# Shaping a minibinder against a Ceratocystis serine-rich protein

Our target is an extracellular serine-rich protein from the fungus Ceratocystis, or possibly one domain of it. The site is a patch of strands and loops, where valine, isoleucine and proline offer nonpolar surface among polar and charged neighbours.

The target sequence: MQFSLASCLMLMGAATSAMALSLPKNKPPTTIVVTLSDNGFQPNEFDARVGDSVEFRTSGGSGSVVESAFDVPCQLRHAGFSSGMFETNGAETSRVFIVPITNNKPLAFYNGATDRCNVGGHVGVINGMNNGEQSLSDFKSKALGFKGTVENPTITRGGDLKPPAPNPAKD

The starting binder, a helical protein of 67 residues: NSNVDTDSPEYQEFERAIAMIYFRYRQSGGAISEEEFRRQMREYAARYPDYIRAFLRENPDFAQYFQ

A model of the two together, with the target as the first chain:
Amino acid sequence: MQFSLASCLMLMGAATSAMALSLPKNKPPTTIVVTLSDNGFQPNEFDARVGDSVEFRTSGGSGSVVESAFDVPCQLRHAGFSSGMFETNGAETSRVFIVPITNNKPLAFYNGATDRCNVGGHVGVINGMNNGEQSLSDFKSKALGFKGTVENPTITRGGDLKPPAPNPAKD
Amino acid sequence: NSNVDTDSPEYQEFERAIAMIYFRYRQSGGAISEEEFRRQMREYAARYPDYIRAFLRENPDFAQYFQ
């Protein structure tokens, strides 16, 4: 039975005096559910680790999720993900957009549907700063001030658009 | 080893590849067995021993998949 000590524990509080297996709880990556509604994303700000997935759903009706650069809001980021328009409350058409988290850097996203990004400020941030650049508040302020044409790509990329998974992996 | 630049494009591509192997496993609905998933992880990581060491230092939750 091998346990990798590559987890050499600098992630724990102040002391690492004995390398007893006193690592923080080893929690596998998980799926984070984000709901779009007429009131925006919920949650609209959260942390995620490499290996997490984000599952975007609507709470009735339709919307889209588009990755943005922090300094160019309401526009698709180069190589960013985009869902196309989708909904989760239609019968057999219920679909969710699932994206992988591939690094721990700040990431910005918006709802590309009409009047959501630049009028409603319907944006979100993953791994953002508490304030200043790359914060939710700064990104939302820029989105609300955005004067250009909001991008709403029709192509699904950077994630999977599919029915909600049945109970996650009991395999 | 301990001087891997985790901001380099090369490391970031390694990090992305590991995350994508895991994502595909989780999204497979059982089509990818745990054994095959672990094999893919070990096979890829073996090509980059300094990168995997740095990766596991930053992402200790993944250690279980390389045993």

At the outset, binder helix 1 supplies most of the interface, lying along the target from Ile98 to Asn103 and reaching Pro29. Helices 3 and 4 add contacts around target Val50. Every structure and outcome here is a computed prediction, with no experimental check. Each trial modifies the best design so far, the incumbent, and is compared with it.

## Tyr65 to Met

We begin in binder helix 4, where Tyr65 only grazes target Pro28. Substituting Met is predicted to be severely damaging, and the binder can no longer be placed reliably. So faint a contact does not explain the loss; perhaps the aromatic ring supports the binder's own fold.

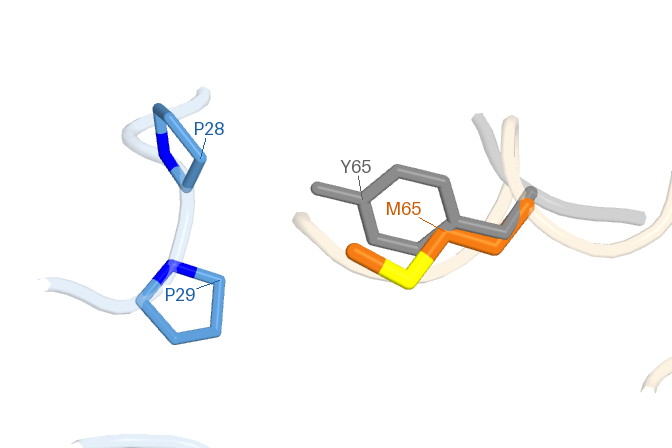
Tyr65 to Met, overlaid on the incumbent's pose, with the old side chain gray, the new one orange, and target Pro28 and Pro29 blue. Here and below, any dashes link polar atoms that lie close in one sampled model; the description keeps to bonds found in a majority of the models.

## Glu15 to Ile, Leu56 to Val, Gln67 to Arg

Binder Glu15, in helix 1, rests against target Val50 and Asn103. Binder Leu56 in helix 3 and Gln67 at the chain's end make no lasting contact. Together the substitutions bring a large predicted loss, with no dependable pose. The interface position is the natural suspect, but we cannot separate the three.

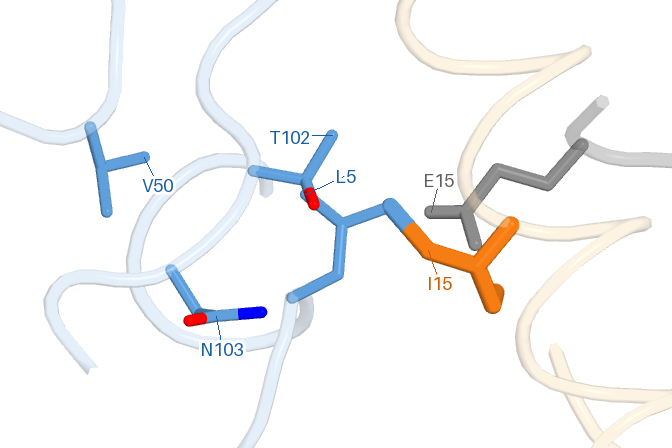
Glu15 to Ile, with target Val50, Thr102 and Asn103.

## Ala19 to Arg

One turn along helix 1, binder Ala19 sets its methyl group against target Thr102. Arg here is expected to hurt badly, leaving the binding arrangement uncertain. Probably the helix lies too close to the target to accommodate a long, charged side chain.

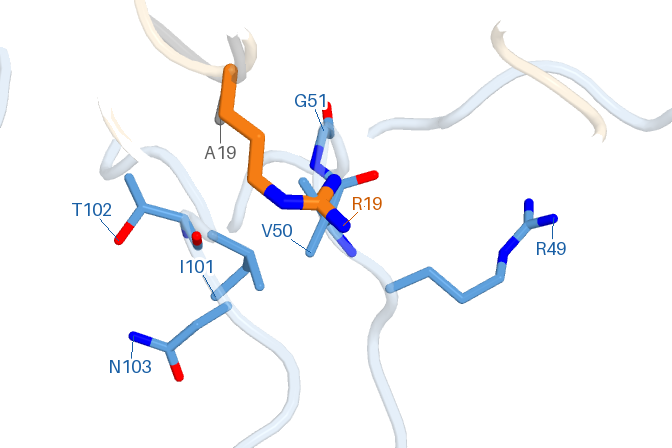
Ala19 to Arg, overlaid on the incumbent's pose near target Val50, Ile101 and Thr102.

## Glu15 to Ala, Arg16 to Thr, Phe55 to Val

This trial shortens three binder side chains: Glu15 touches target Val50 and Asn103, Arg16 touches target Thr102, and Phe55, in helix 3, touches target Val50. The predicted loss is large, and no reliable complex emerges. Removing so much packing surface at once may leave too little to seat the binder.

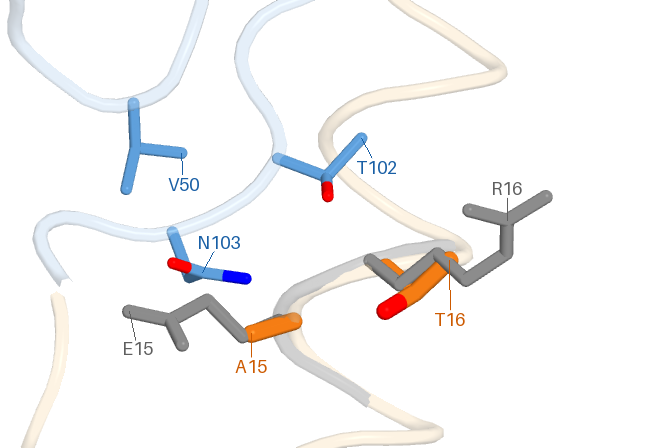
Glu15 to Ala and Arg16 to Thr, overlaid on the incumbent's pose beside target Val50, Thr102 and Asn103.

## Glu15 to Tyr

Now binder Glu15 changes alone, placing an aromatic ring by target Val50 and Asn103. The substitution is predicted to be highly damaging. Without a trustworthy pose, we cannot tell whether the added bulk or the missing carboxylate matters more, but this position is sensitive by itself.

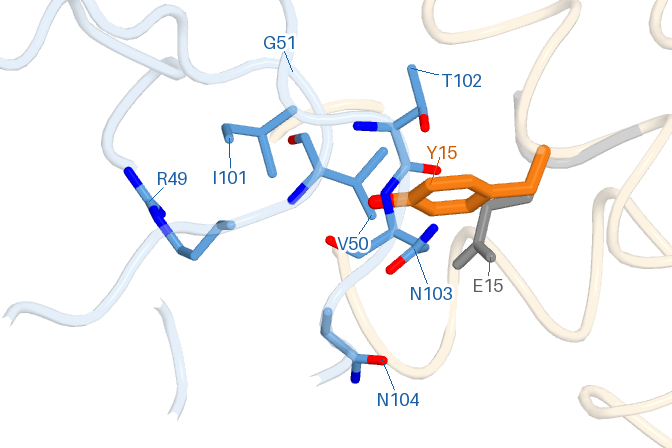
Glu15 to Tyr, overlaid on the incumbent's pose among target Val50, Thr102, Asn103 and Asn104.

## Asn3 to Ser, Arg16 to Lys, Arg26 to Gln

Binder Asn3 lies in a loop with no regular target partner. In helix 1, Arg16 leans on target Thr102, while Arg26 hydrogen-bonds to target Thr31 and the backbone of target Pro29.

The set is predicted to be tolerated, with no advantage, so we keep the starting design. Ser3 stays uninvolved, Lys16 preserves the packing, and Gln26 gives up the hydrogen bonds. Those bonds seem dispensable here, possibly because water can satisfy the same groups.

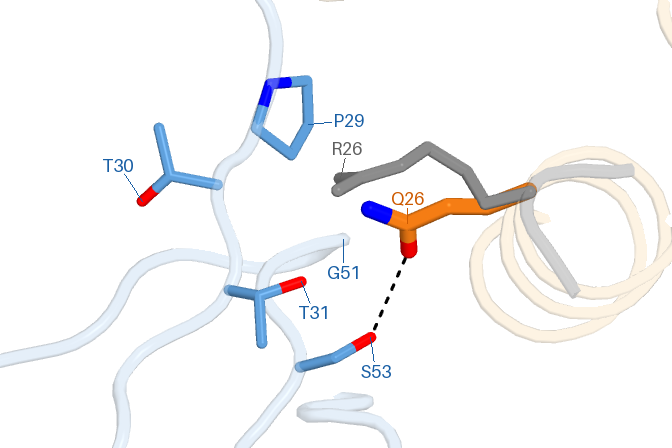
Arg26 to Gln, with target Pro29, Thr31, Gly51 and Ser53.

## Glu15 to Asp, Tyr22 to Phe, Leu56 to Val

Each substitution here removes very little. Binder Glu15 meets target Val50 and Asn103, and binder Leu56 has no consistent contact. Tyr22, in helix 1, covers target Pro29 and Gly51 and hydrogen-bonds to that proline's backbone.

The combination is expected to hurt greatly, and the binder's placement becomes doubtful. Asp keeps the charge with less reach, and Phe keeps the ring without its hydroxyl; either could matter, as could Val in helix 3.

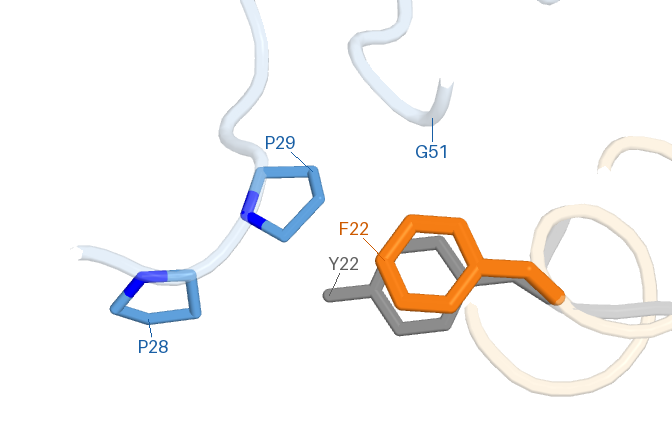
Tyr22 to Phe, overlaid on the incumbent's pose by target Pro28, Pro29 and Gly51.

## Ala63 to Tyr

Binder Ala63, in helix 4, does not engage the target. The much larger Tyr is predicted to be neutral and is not carried forward. It finds no stable partner either, which probably explains the tolerance. Elsewhere, binder Arg26 adds a hydrogen bond to the backbone of target Gly51, without evident benefit.

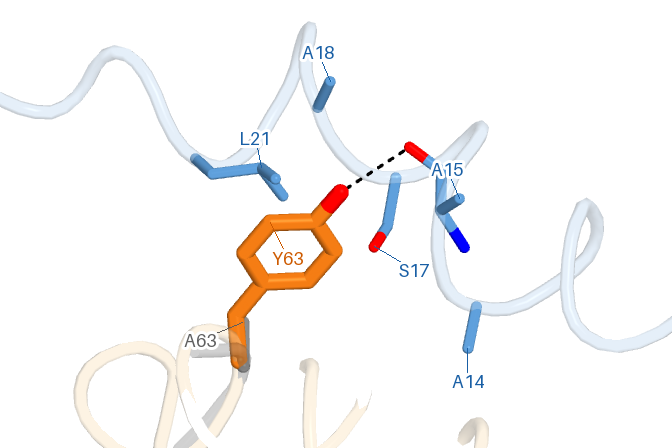
Ala63 to Tyr, with the incumbent overlaid on the variant's pose and target Ala14, Ser17, Ala18 and Leu21 drawn.

## Glu15 to Asp, Arg16 to Glu, Ala19 to Ser

Back in helix 1, these three binder residues together contact target Val50, Thr102 and Asn103. We shorten the first, reverse the charge of the second and add a hydroxyl to the third. The result is a heavy predicted loss, with no settled pose. A more acidic, more polar face may be harder to strip of water and press against this loop.

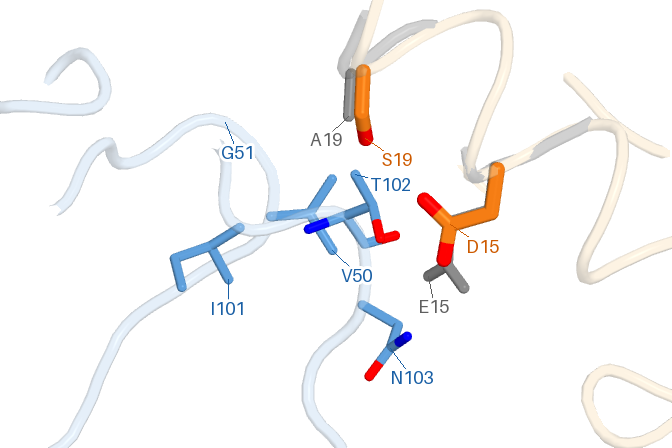
Ala19 to Ser and Glu15 to Asp, overlaid on the incumbent's pose near target Val50, Thr102 and Asn103.

## Glu15 to Ile, Ala19 to Met, Tyr22 to Gly

Here larger nonpolar groups replace binder Glu15, beside target Val50 and Asn103, and binder Ala19, beside target Thr102. Binder Tyr22 loses the whole side chain that meets target Pro29 and Gly51.

This is predicted to be damaging. The binder adopts a different pose, with Ile15 on target Thr102, Met19 on target Pro100, and Gly22 out of contact. Redistributing bulk along the helix seems to favor another, less suitable fit.

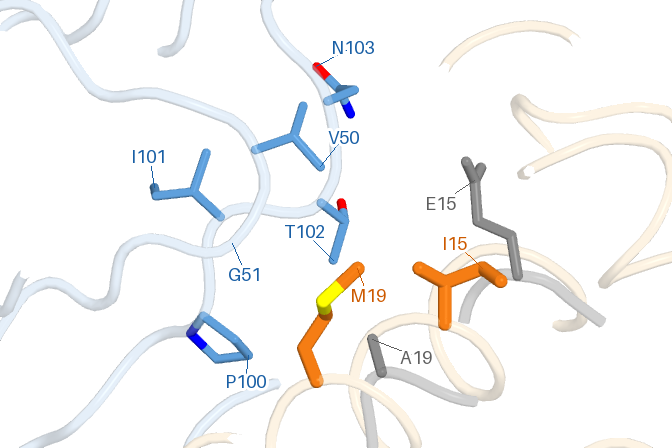
Ala19 to Met and Glu15 to Ile, with target Val50, Pro100, Thr102 and Asn103.

## Phe62 to Tyr

Binder Phe62, in helix 4, nestles against target Pro29, Val50 and Gly51. Adding one hydroxyl is expected to hurt severely, and no convincing pose remains. A plausible reading is that this snug, largely nonpolar spot offers the hydroxyl neither room nor a hydrogen-bond partner.

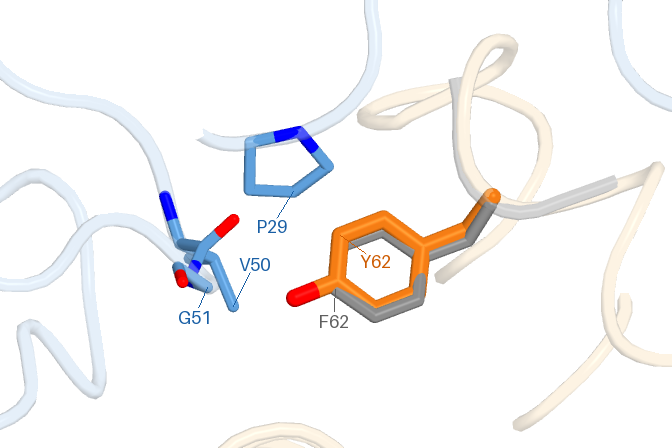
Phe62 to Tyr, overlaid on the incumbent's pose against target Pro29, Val50 and Gly51.

## Ile21 to Arg, Phe37 to His, Phe55 to Trp

Binder Ile21 in helix 1 and Phe37 in helix 2 are hydrophobic residues without sustained target contact. Binder Phe55 lies against target Val50. Changing all three gives a predicted gain, and this variant becomes the incumbent.

Arg21 and His37 remain off the interface, and Trp55 merely brushes target Val50, but the pose shifts. Binder Thr6 gains a backbone hydrogen bond to target Lys105, binder Glu15 a hydrogen bond to target Asn103, and binder Arg24 a salt bridge with target Asp160. Binder Phe23 lets go of target Val99. The benefit therefore looks indirect, perhaps a reseating that aligns existing polar groups, and no single substitution can claim it.

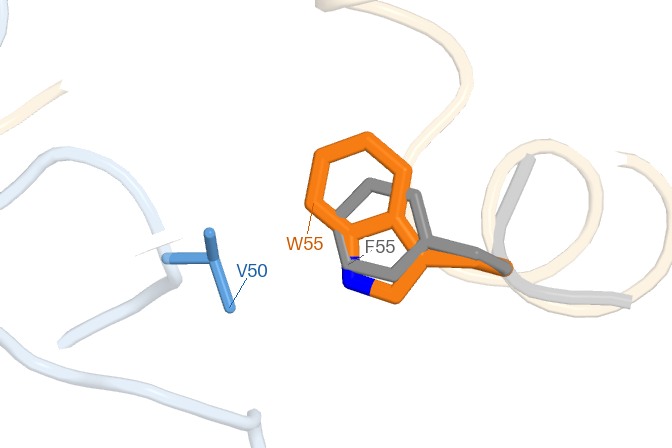
Phe55 to Trp beside target Val50, with the earlier binder overlaid on the variant's pose.

## Gln12 to Glu

Early in helix 1, binder Gln12 just reaches target Arg77. Glu, similar in shape but negatively charged, is predicted to be advantageous, and we carry it forward in the new incumbent.

Glu12 forms a salt bridge with target Arg77, the likely source of the gain. That apparently outweighs two costs: binder Arg16 now sits near the same positive residue, and binder Glu58 loses a backbone hydrogen bond to target Asn104.

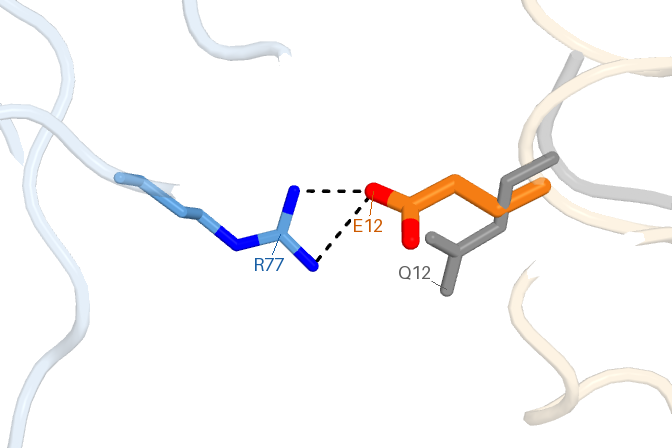
Gln12 to Glu, with target Arg77.

## Gln27 to Arg

At the other end of helix 1, binder Gln27 hydrogen-bonds to target Lys162. Arg is predicted to be tolerated but no better, so the incumbent stays. The new side chain rests on target Ile98 instead, and this packing may roughly repay the lost bond.

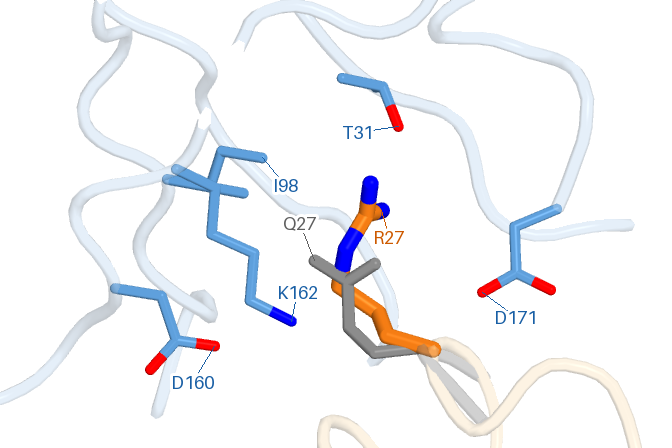
Gln27 to Arg, with target Ile98, Asp160 and Lys162.

## Glu15 to Gln, Tyr22 to Phe, Arg26 to Gln

In the incumbent, binder Glu15 touches and hydrogen-bonds to target Asn103, binder Tyr22 meets target Gly51, and binder Arg26 lies on target Pro29. The three substitutions bring a predicted loss.

Gln15 retains its contacts, but Phe22 disengages and Gln26 only skims the surface. The pose shifts, binder Asp61 loses its salt bridge with target Arg49, and target Glu67 pairs with binder Arg16 while coming close to the like-charged binder Glu12. Looser packing at positions 22 and 26 may let the binder slide, though the charge removed at 15 could also contribute.

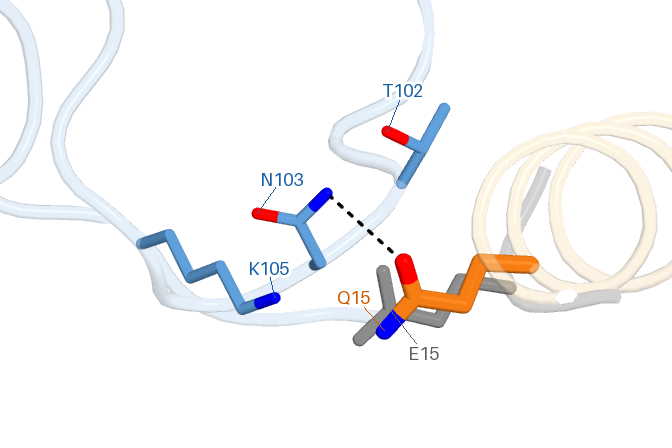
Glu15 to Gln, with target Thr102, Asn103 and Lys105.

## Glu12 to Gln, Arg16 to Ser, Phe62 to Tyr

Binder Glu12 pairs with target Arg77, binder Arg16 sits near that same charge while touching target Thr102, and binder Phe62 covers target Val50. This set is predicted to be very damaging, with the pose left unresolved. It undoes a favorable substitution and repeats one that hurt alone, so any repulsion relieved by Ser16 seems insufficient.

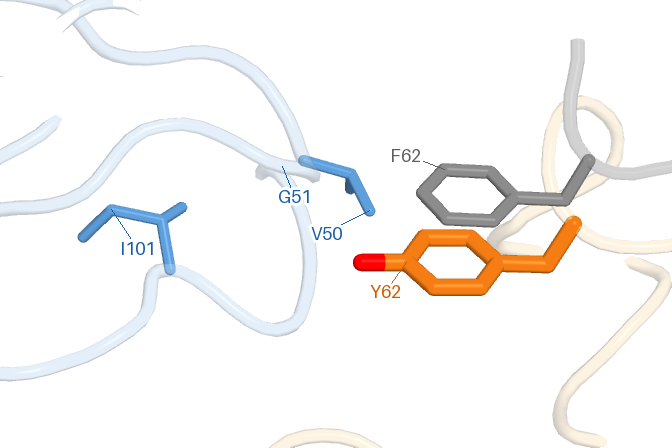
Phe62 to Tyr, with target Val50, Gly51 and Ile101.

## Ala19 to Leu, Arg24 to Glu, Phe62 to Tyr

Binder Ala19 contacts target Thr102, binder Arg24 bridges to target Asp160, and binder Phe62 sits on target Val50. We see a large predicted loss and no credible placement. Tyr62 might suffice to explain it, but Leu19 could also crowd the interface, and Glu24 would face another acid.

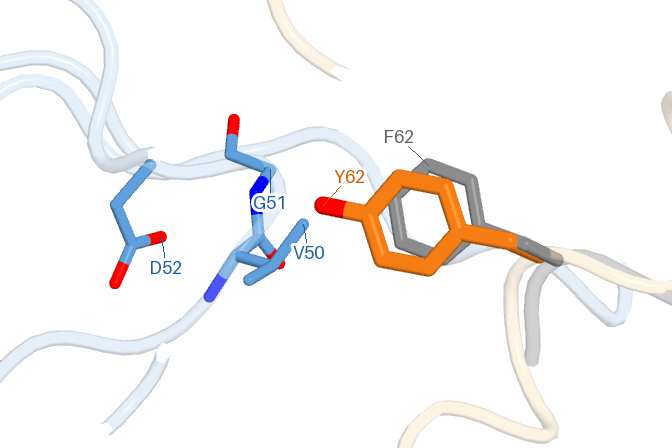
Phe62 to Tyr, overlaid on the incumbent's pose by target Val50, Gly51 and Asp52.

## Glu15 to Pro, Phe23 to Tyr, Gln64 to His

Binder Glu15 hydrogen-bonds to target Asn103, while Phe23, further along helix 1, lies across target Ile98, Pro100 and Asp160. Gln64, in binder helix 4, lightly touches target Asn26. These substitutions are expected to hurt a great deal.

In a shifted pose, Pro15 meets target Thr102, Tyr23 meets target Ser53 and Ile98, and His64 has no partner. Binder Pro9 and Glu12 gain packing against target His78 and Ala79, respectively. However, binder Arg16 and Ala19 leave target Thr102, and binder Thr6 loses its bond to target Lys105. Proline may distort the helix, and the new hydroxyl may displace the ring at 23.

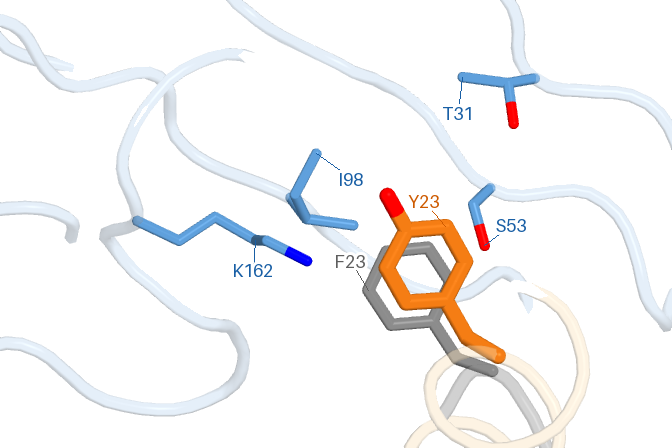
Phe23 to Tyr near target Ser53, Ile98 and Lys162, with the incumbent overlaid on the variant's pose.

## The resulting design

The best design carries Ile21 to Arg, Phe37 to His, Phe55 to Trp and Gln12 to Glu. It represents a large predicted gain over the start, and its interface is modelled with confidence.

Its sequence: NSNVDTDSPEYEEFERAIAMRYFRYRQSGGAISEEEHRRQMREYAARYPDYIRAWLRENPDFAQYFQ

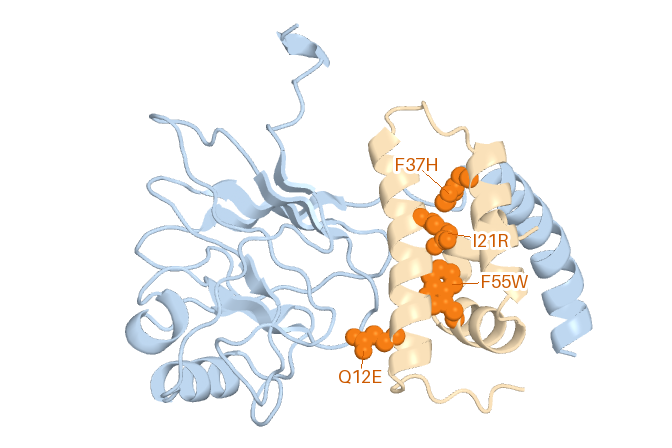
The whole final complex, with the target pale blue, the binder pale orange and the side chains that differ from the start as orange spheres.

## What this target wants

The predictions favor a helix laid closely along target Ile98 to Asn103. On the binder, that means a small Ala19 against target Thr102, hydrophobic Met20 and Phe23 around target Pro100, and Glu15 reaching target Asn103. Binder Tyr22 covers target Gly51, and Phe62 offers target Val50 a ring without a hydroxyl. Met20 is never varied, and positions 22 and 23 change only alongside others, so their requirements are less certain.

Around this centre, the predictions favor complementary charges: binder Glu12, Asp7 and Asp61 facing target Arg77, Lys105 and Arg49, respectively, and binder Arg24 facing target Asp160. Only the Glu12 pairing is tested alone. Binder Arg21, His37 and Trp55 are best kept as a group, while Lys16, Gln26, Arg27 and Tyr63 appear acceptable where tried.

The predictions argue against bulk at binder position 19, replacing Glu15 or Tyr22, a hydroxyl on the ring at 62, and probably an acid at 24. They also favor keeping Tyr65 over Met, however little that ring appears to touch the target.